Mutating a nanobody against a plasmid stabilization protein

The target is a plasmid stabilization protein from Planctomycetota, or possibly one domain of it. The site considered here is mostly helical, with a small contribution from strand residues.

Target sequence: MTYTVVWKPAAEDELARMWTDAADRAAVTAAANDIDRLLGSSPHDQGESRSGAVRVMFLHPLGVFFHTEDEDRIVSVLRVWRVT

The binder is a nanobody with three variable loops, CDR1, CDR2 and CDR3. It starts as: QVKLEESGGGLVQAGRSLRLSCAASEHTFSSFIMGWFRQAPGKERESVAVISSGGSYISYADSVKGRFTISRDNAKKTLYLQMNSLKPEDTAVYYCAAISRRGLEGTSWGQGTQVTVSS

Computed backbone of the complex, before any changes:
């Protein structure tokens, strides 16, 4: 069963900023793609509960906040940041 | 991989302008973070400008701020770089790059377009 992964505008902007600045740009790109793929296939296997329906997931060098709408099969990536 | 095709390069005199274009073959263009990178002979590829999928975040290398403008037309699936007040140090191969958040692999690169600025 697959989900549609939507990256919200704030997350898009944060990813673009990190991609611009990264000495490890390839690692940022690979992590973003892997996060998108994992959330599209098995979002409930990812991360841990943070607050309400929001979950946090880490995949070096990135962290994301996301939530899943099972009824619509949508996963929303709300924020993304670099994990040091 | 999304296919990217750069155009608009060439030989120009210092102080003149060029406009680079990057056409994408993918209908999901509006979901890509896009950028222009350049590589001069014997140097590492460097970021020139980056634009988010919606266009709300834009960044430039310090060496091109105020001279270059990145823009995108999502309806035409095209990325642009307007390069004004060109200098000999702008001479490089310019690459269009895209990152997709919809499960596409890695960063996609175009073939590059040569820009040569003569003094």
């Amino acid at each position: 069963m697959t989900y549609t992964v939507v990256w919200k505008p704030a997350a898009e902007d944060e990813l673009a900023r990190m991609w611009t600045d990264a000495a490890d740009r390839a690692a940022v790109t690979a992590a973003a793609n892997d996060i998108d793929r994992l959330l599209g296939s098995s979002p409930h296997d990812q991360g841990e509960s943070r607050s309400g329906a929001v979950r946090v997931m880490f995949l070096h060098p990135l962290g994301v906040f996301f939530h899943t709408e099972d009824e619509d099969r949508i996963v929303s990536v709300l924020r993304v940041w670099r994990v040091t | 991989q999304v296919k990217l095709e750069e155009s608009g390069g060439g030989l120009v005199q210092a102080g003149r302008s060029l406009r680079l274009s990057c056409a994408a073959s993918e209908h999901t263009f509006s979901s890509f973070i896009m950028g222009w990178f350049r590589q001069a002979p014997g140097k590492e590829r460097e970021s020139v400008a980056v634009i988010s999928s919606g266009g709300s975040y834009i960044s430039y290398a310090d060496s091109v701020k105020g001279r270059f403008t990145i823009s995108r037309d999502n309806a035409k699936k095209t990325l642009y770089l307007q390069m004004n007040s060109l200098k000999p140090e702008d001479t490089a191969v310019y690459y269009c790059a895209a990152i997709s958040r919809r499960g596409l692999e890695g960063t996609s690169w175009g073939q590059g377009t040569q820009v040569t600025v003569s003094s």

Residues are numbered sequentially along each chain, not by an antibody scheme. Every structure and outcome here is computed, and none is measured in a lab. Each mutant is made from, and compared with, the best design so far, called the parent sequence.

The starting binder has no reliably modelled position on the target, so what its residues touch is unknown. If you tried G35->W in CDR1 with G106->S in CDR3, giving two glycines side chains, what would you anticipate for binding?

Prediction: A decline. The mutant cannot be placed reliably either, and neither mutation can be blamed separately.

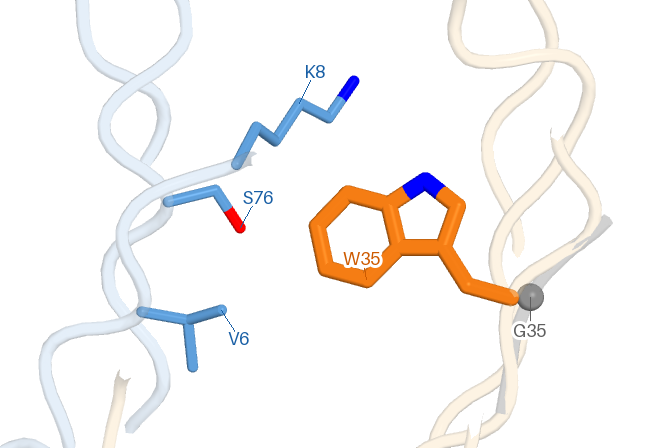
G35->W near target V6, K8 and S76, with the parent laid onto the mutant's pose; in close-ups the old side chain is gray, the new one orange and target residues blue. Dashes in these pictures mark polar contacts in a single prediction; the text goes by what most predictions agree on, which may be fewer bonds.

Could I33->V, which trims one carbon from a CDR1 side chain, boost binding?

Prediction: No, it likely reduces binding. Valine offers less hydrophobic surface, but with the pose still uncertain, that explanation is only a guess.

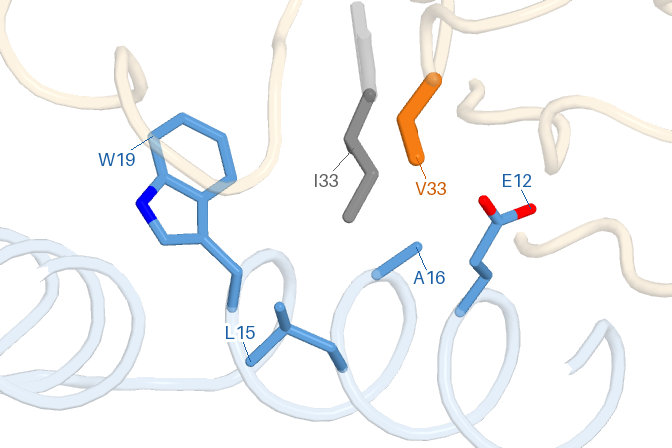
I33->V with target E12, L15, A16 and W19.

In CDR2, S56->V removes a hydroxyl and Y57->K trades an aromatic ring for a positive charge. Is binding tightened or loosened?

Prediction: Loosened, by the look of it. No dependable interface emerges to show why.

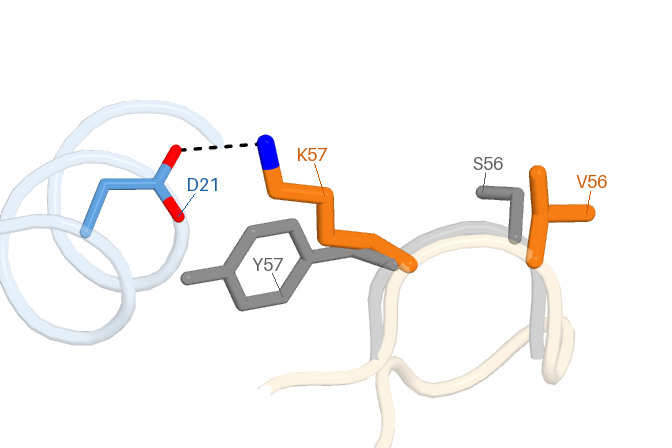
S56->V and Y57->K near target D21, with the parent laid onto the mutant's pose.

Does binding survive G106->L, a bulkier residue in CDR3, intact?

Prediction: No, it weakens. The loop may need glycine's flexibility or small size, though the model is too unsettled to tell.

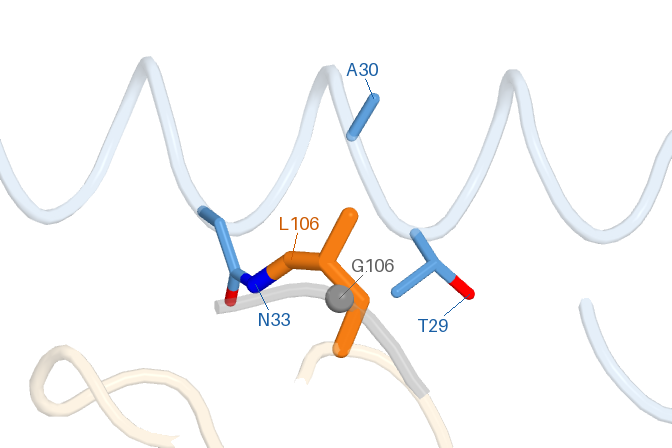
G106->L with target T29, A30 and N33.

Are G35->L in CDR1 and S56->A in CDR2, which make both positions more hydrophobic, expected to increase affinity?

Prediction: No; a decrease is expected. Both mutants that enlarge binder G35 have now lost ground, but each carries a second mutation and lacks a trustworthy pose.

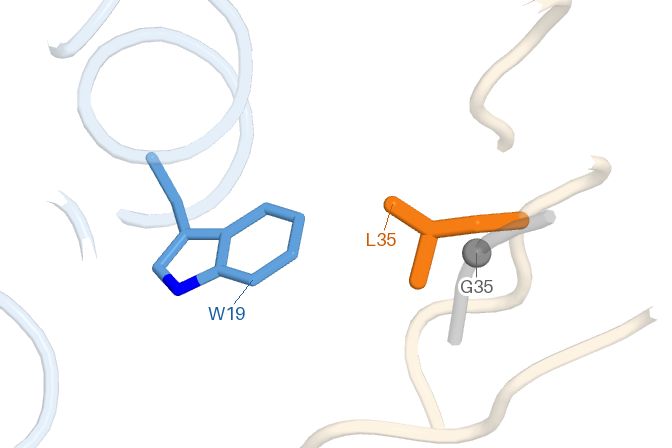
G35->L with target W19.

Does pairing S52->R, a long charged side chain in CDR2, with G106->L in CDR3 help or hurt?

Prediction: It hurts. G106->L is unfavorable alone, and the arginine fails to rescue it or settle the binder in place.

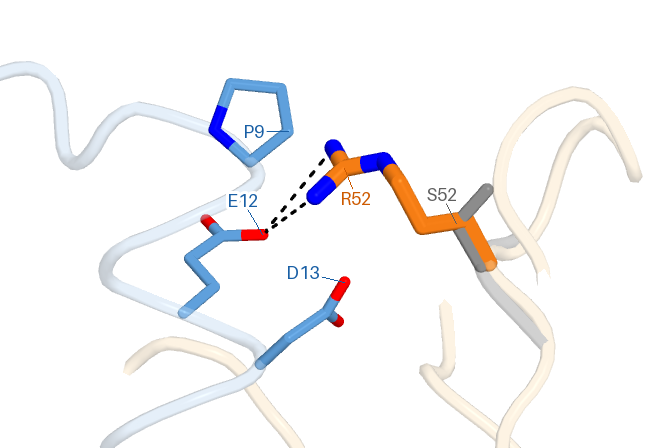
S52->R near target P9, E12 and D13, with the parent laid onto the mutant's pose.

What would you anticipate from R101->I, which swaps a CDR3 charge for a branched hydrocarbon?

Prediction: Essentially no change. The isoleucine is modelled against target L15 and W19, a chemically sensible match, yet this brings no overall gain and the parent sequence keeps R101.

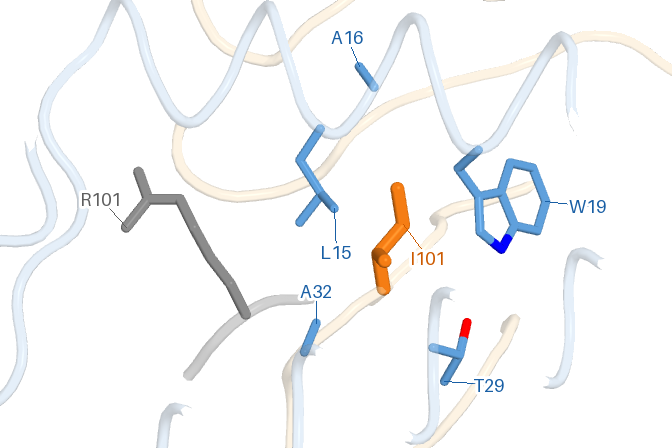
R101->I with target L15, A16, W19, T29 and A32, the parent laid onto the mutant's pose.

Could R102->Y, which replaces the neighboring CDR3 arginine with an aromatic residue, strengthen binding?

Prediction: No, it likely weakens binding. The charge may matter, but there are no reliable contacts to support that idea here.

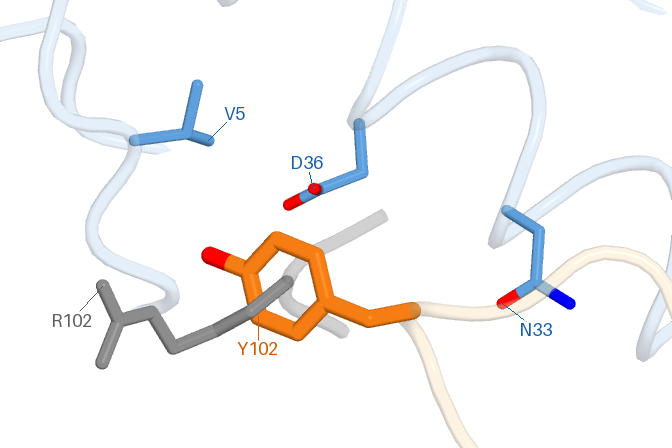
R102->Y with target V5, N33 and D36.

I33->L keeps the size of this CDR1 side chain and moves its branch point. Does binding tighten or loosen?

Prediction: It appears to loosen, and the placement remains doubtful. Since valine also does worse, the position may depend on isoleucine's particular shape.

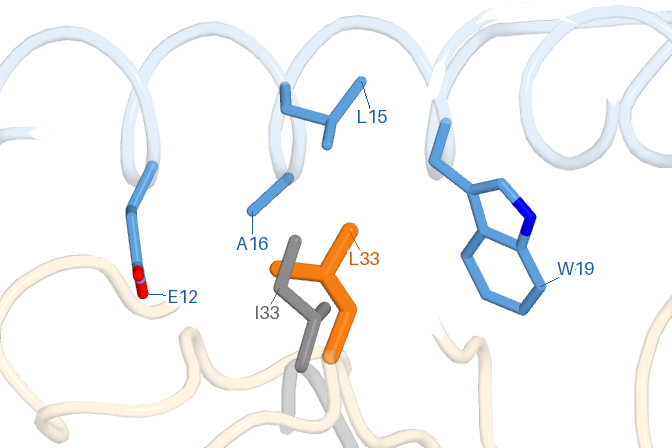
I33->L with target E12, L15, A16 and W19.

Does binding hold up under L104->P, which puts a proline into CDR3?

Prediction: Yes, and it improves. The binder now takes a well-defined position, although P104 makes no lasting contact with the target. Proline restricts the backbone, so it may favor a loop shape that presents the surrounding residues well. This mutant becomes the parent sequence.

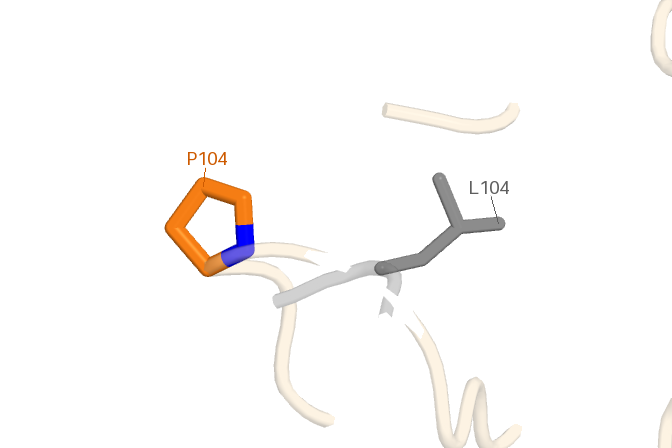
L104->P, with the parent laid onto the mutant's pose and no target residue close enough to draw.

In the new parent's CDR2, S53 hydrogen-bonds to target E12, and Y57 lies against target D13, A16 and R17. Should S53->N with Y57->W raise affinity?

Prediction: No; a large decrease is expected. The binder loses its defined pose. Both replacements are larger and may fit poorly against the helix, though their effects cannot be separated.

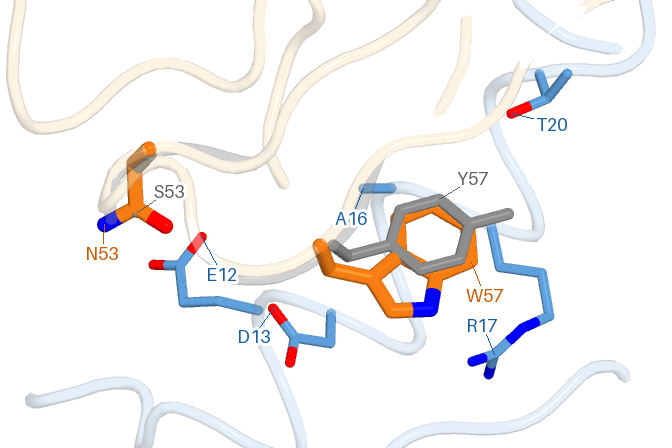
S53->N and Y57->W with target E12, D13, A16, R17 and T20, the mutant laid onto the parent's pose.

Binder I33 rests on a hydrophobic patch formed by target L15, A16 and W19. Does I33->Y help or hurt?

Prediction: It hurts badly. The model can no longer place the binder with confidence. Together with the valine and leucine results, this suggests a close fit around isoleucine that a tyrosine ring would overfill.

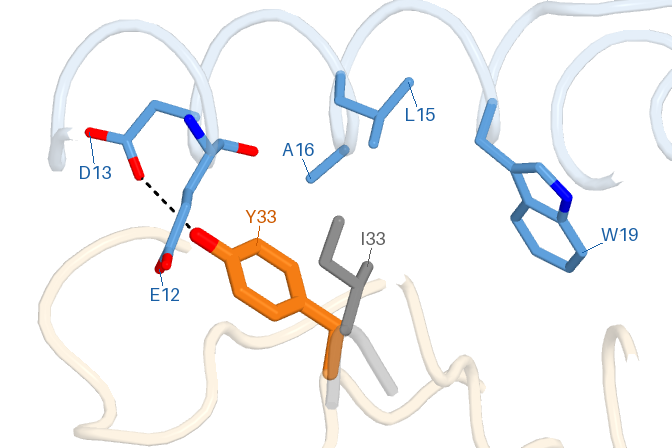
I33->Y with target E12, D13, L15, A16 and W19.

I33->N puts a polar amide at that same patch, while Y57->T removes the ring that covers target D13, A16 and R17. What would you expect of the pair?

Prediction: A steep decline. No dependable pose remains. Lost packing in both CDR1 and CDR2 is a plausible cause, but the share of each is unknown.

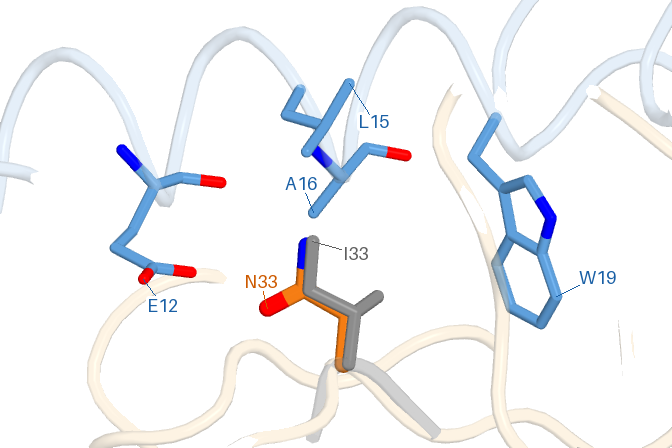
I33->N with target E12, L15, A16 and W19, the mutant laid onto the parent's pose.

In CDR3, I99 contacts target L15, W19 and T29, and G103 makes a backbone hydrogen bond to target N33. Could I99->F with G103->S boost binding?

Prediction: Yes, it likely boosts binding greatly. F99 meets the same target residues, while S103 only grazes target N33. Elsewhere, binder R101 gains a salt bridge with target D36, and binder T107 loses a hydrogen bond to target T29. The ring may fill the hydrophobic surface better, and the salt bridge may add to that, but neither mutation is tested alone. Both pass into the parent sequence.

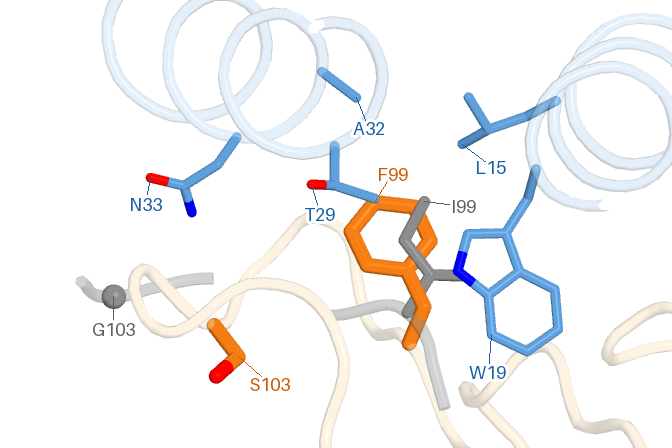
I99->F and G103->S with target L15, W19, T29, A32 and N33.

S56 in CDR2 hydrogen-bonds to target D13. With S56->T, is binding tightened or loosened?

Prediction: Seemingly neither. Threonine keeps the hydroxyl and the bond, which probably explains the tolerance. Binder F99 also reaches target A32, without evident benefit, and the parent sequence stays as it is.

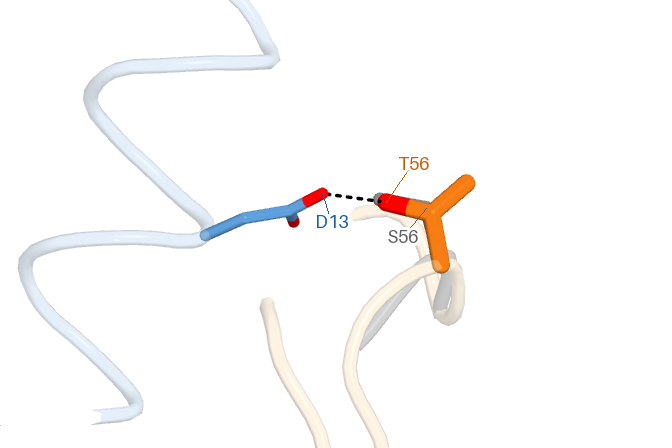
S56->T with target D13.

Binder G35 only brushes target W19, whereas binder R102 hydrogen-bonds to the backbone of target V5 and forms a salt bridge with target D36. Does binding survive G35->Y with R102->T intact?

Prediction: No, it weakens sharply, and the pose becomes uncertain. Threonine lacks arginine's reach and charge, and tyrosine may crowd target W19. Either reason fits the earlier losses involving these positions.

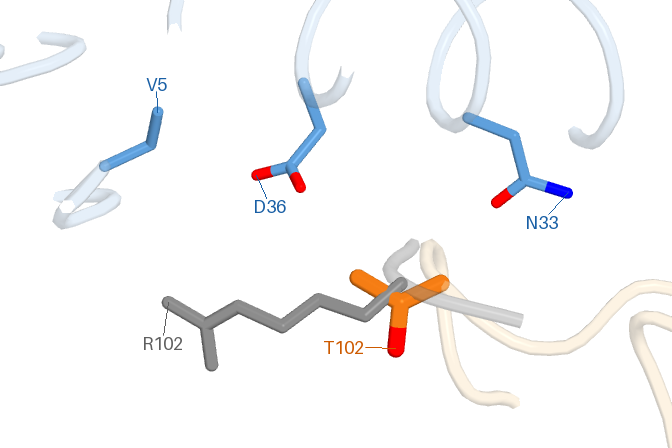
R102->T with target V5, N33 and D36.

S52 in CDR2 hydrogen-bonds to target D13, and G106 in CDR3 just skims target T29. Is S52->A with G106->S expected to increase affinity?

Prediction: No; a large drop is expected. Binder A52 has only faint contact with target D13 and A16, and S106 remains at the fringe of target T29. The lost hydrogen bond is a likely contributor, but every mutant replacing G106 has done worse, so that change may matter too.

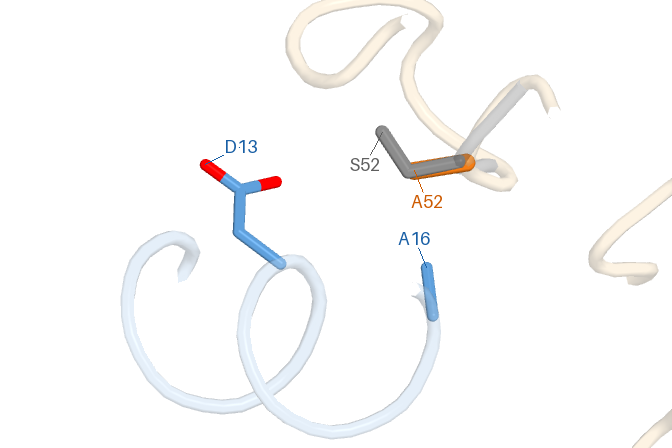
S52->A with target D13 and A16.

S100 in CDR3 has no consistent target contact, while binder S56 bonds to target D13. Does S56->T combined with S100->F help or hurt?

Prediction: It helps. T56 keeps the bond, and F100 still finds no steady partner on the target. Binder S52 now packs against target D13, F99 reaches target A32, and R102 adds a backbone hydrogen bond to target N33, while R101 loses its packing against target A32. Because S56->T alone changes little, the gain points to S100->F, by itself or together with T56. It may act indirectly by shaping CDR3. Both mutations are carried forward.

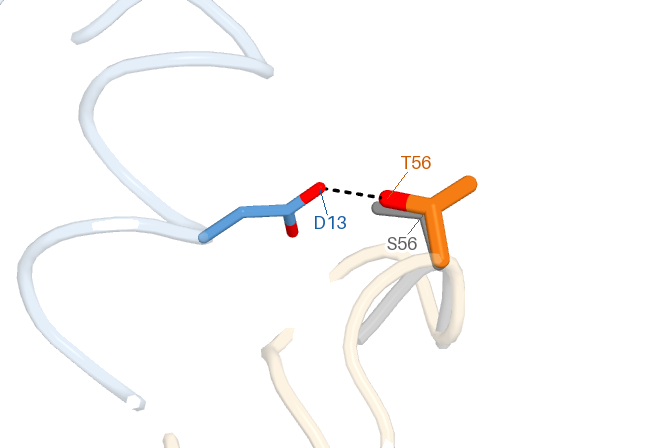
S56->T in the double mutant, with target D13.

Neither S31 nor F32 in CDR1 keeps in touch with the target. If you tried S31->R with F32->L, what would you anticipate?

Prediction: Essentially no change. The replacements make no lasting contact either, which probably explains why such different chemistry is tolerated. They are not kept.

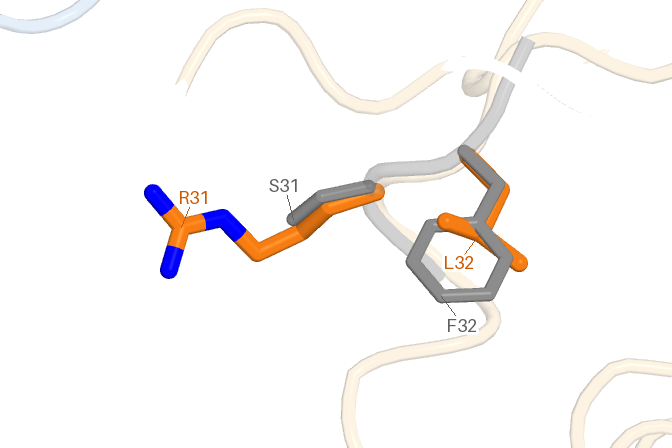
S31->R and F32->L, with no target residue close enough to draw.

The best design overall carries S56->T, I99->F, S100->F, G103->S and L104->P. It has a confidently modelled interface and is predicted to bind far better than the start.

Final sequence: QVKLEESGGGLVQAGRSLRLSCAASEHTFSSFIMGWFRQAPGKERESVAVISSGGTYISYADSVKGRFTISRDNAKKTLYLQMNSLKPEDTAVYYCAAFFRRSPEGTSWGQGTQVTVSS

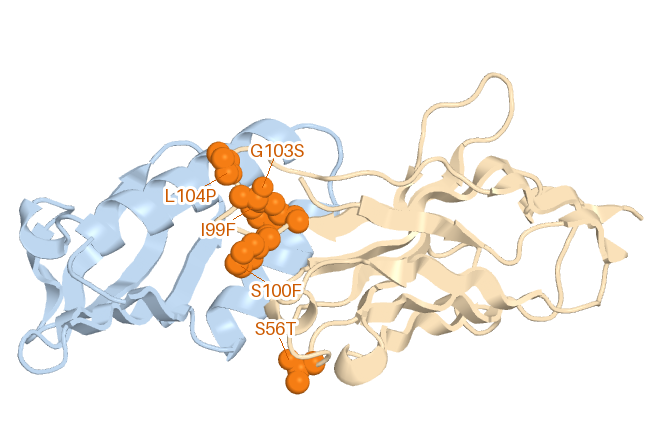
The whole final complex, with the target pale blue, the binder pale orange and side chains that differ from the start as orange spheres.

The predictions favor a hydrophobic center built around target L15 and W19. Binder I33 and F99 cover both, and V50, A97, T107 and framework F37 also lie against target W19. Isoleucine does better than every alternative tried at binder position 33, while the support for phenylalanine at 99 comes jointly with S103.

Around that center, they favor polar partners for the target's acidic residues. Small hydroxyl side chains at binder positions 52, 53 and 56 bond to target E12 and D13, with serine or threonine acceptable at 56, and binder Y57 lies along the same helix. Binder R101 forms salt bridges with target E12 and D36, and R102 links target D36 with the backbone of target V5. Proline at binder position 104 and phenylalanine at 100 appear to help without steady contact, perhaps through loop shape.

The predictions argue against replacing binder I33 or R102 and against enlarging G106. On the weaker evidence of paired mutations, they also discourage adding bulk at binder G35, removing the hydroxyl of S52, and changing S53 or Y57.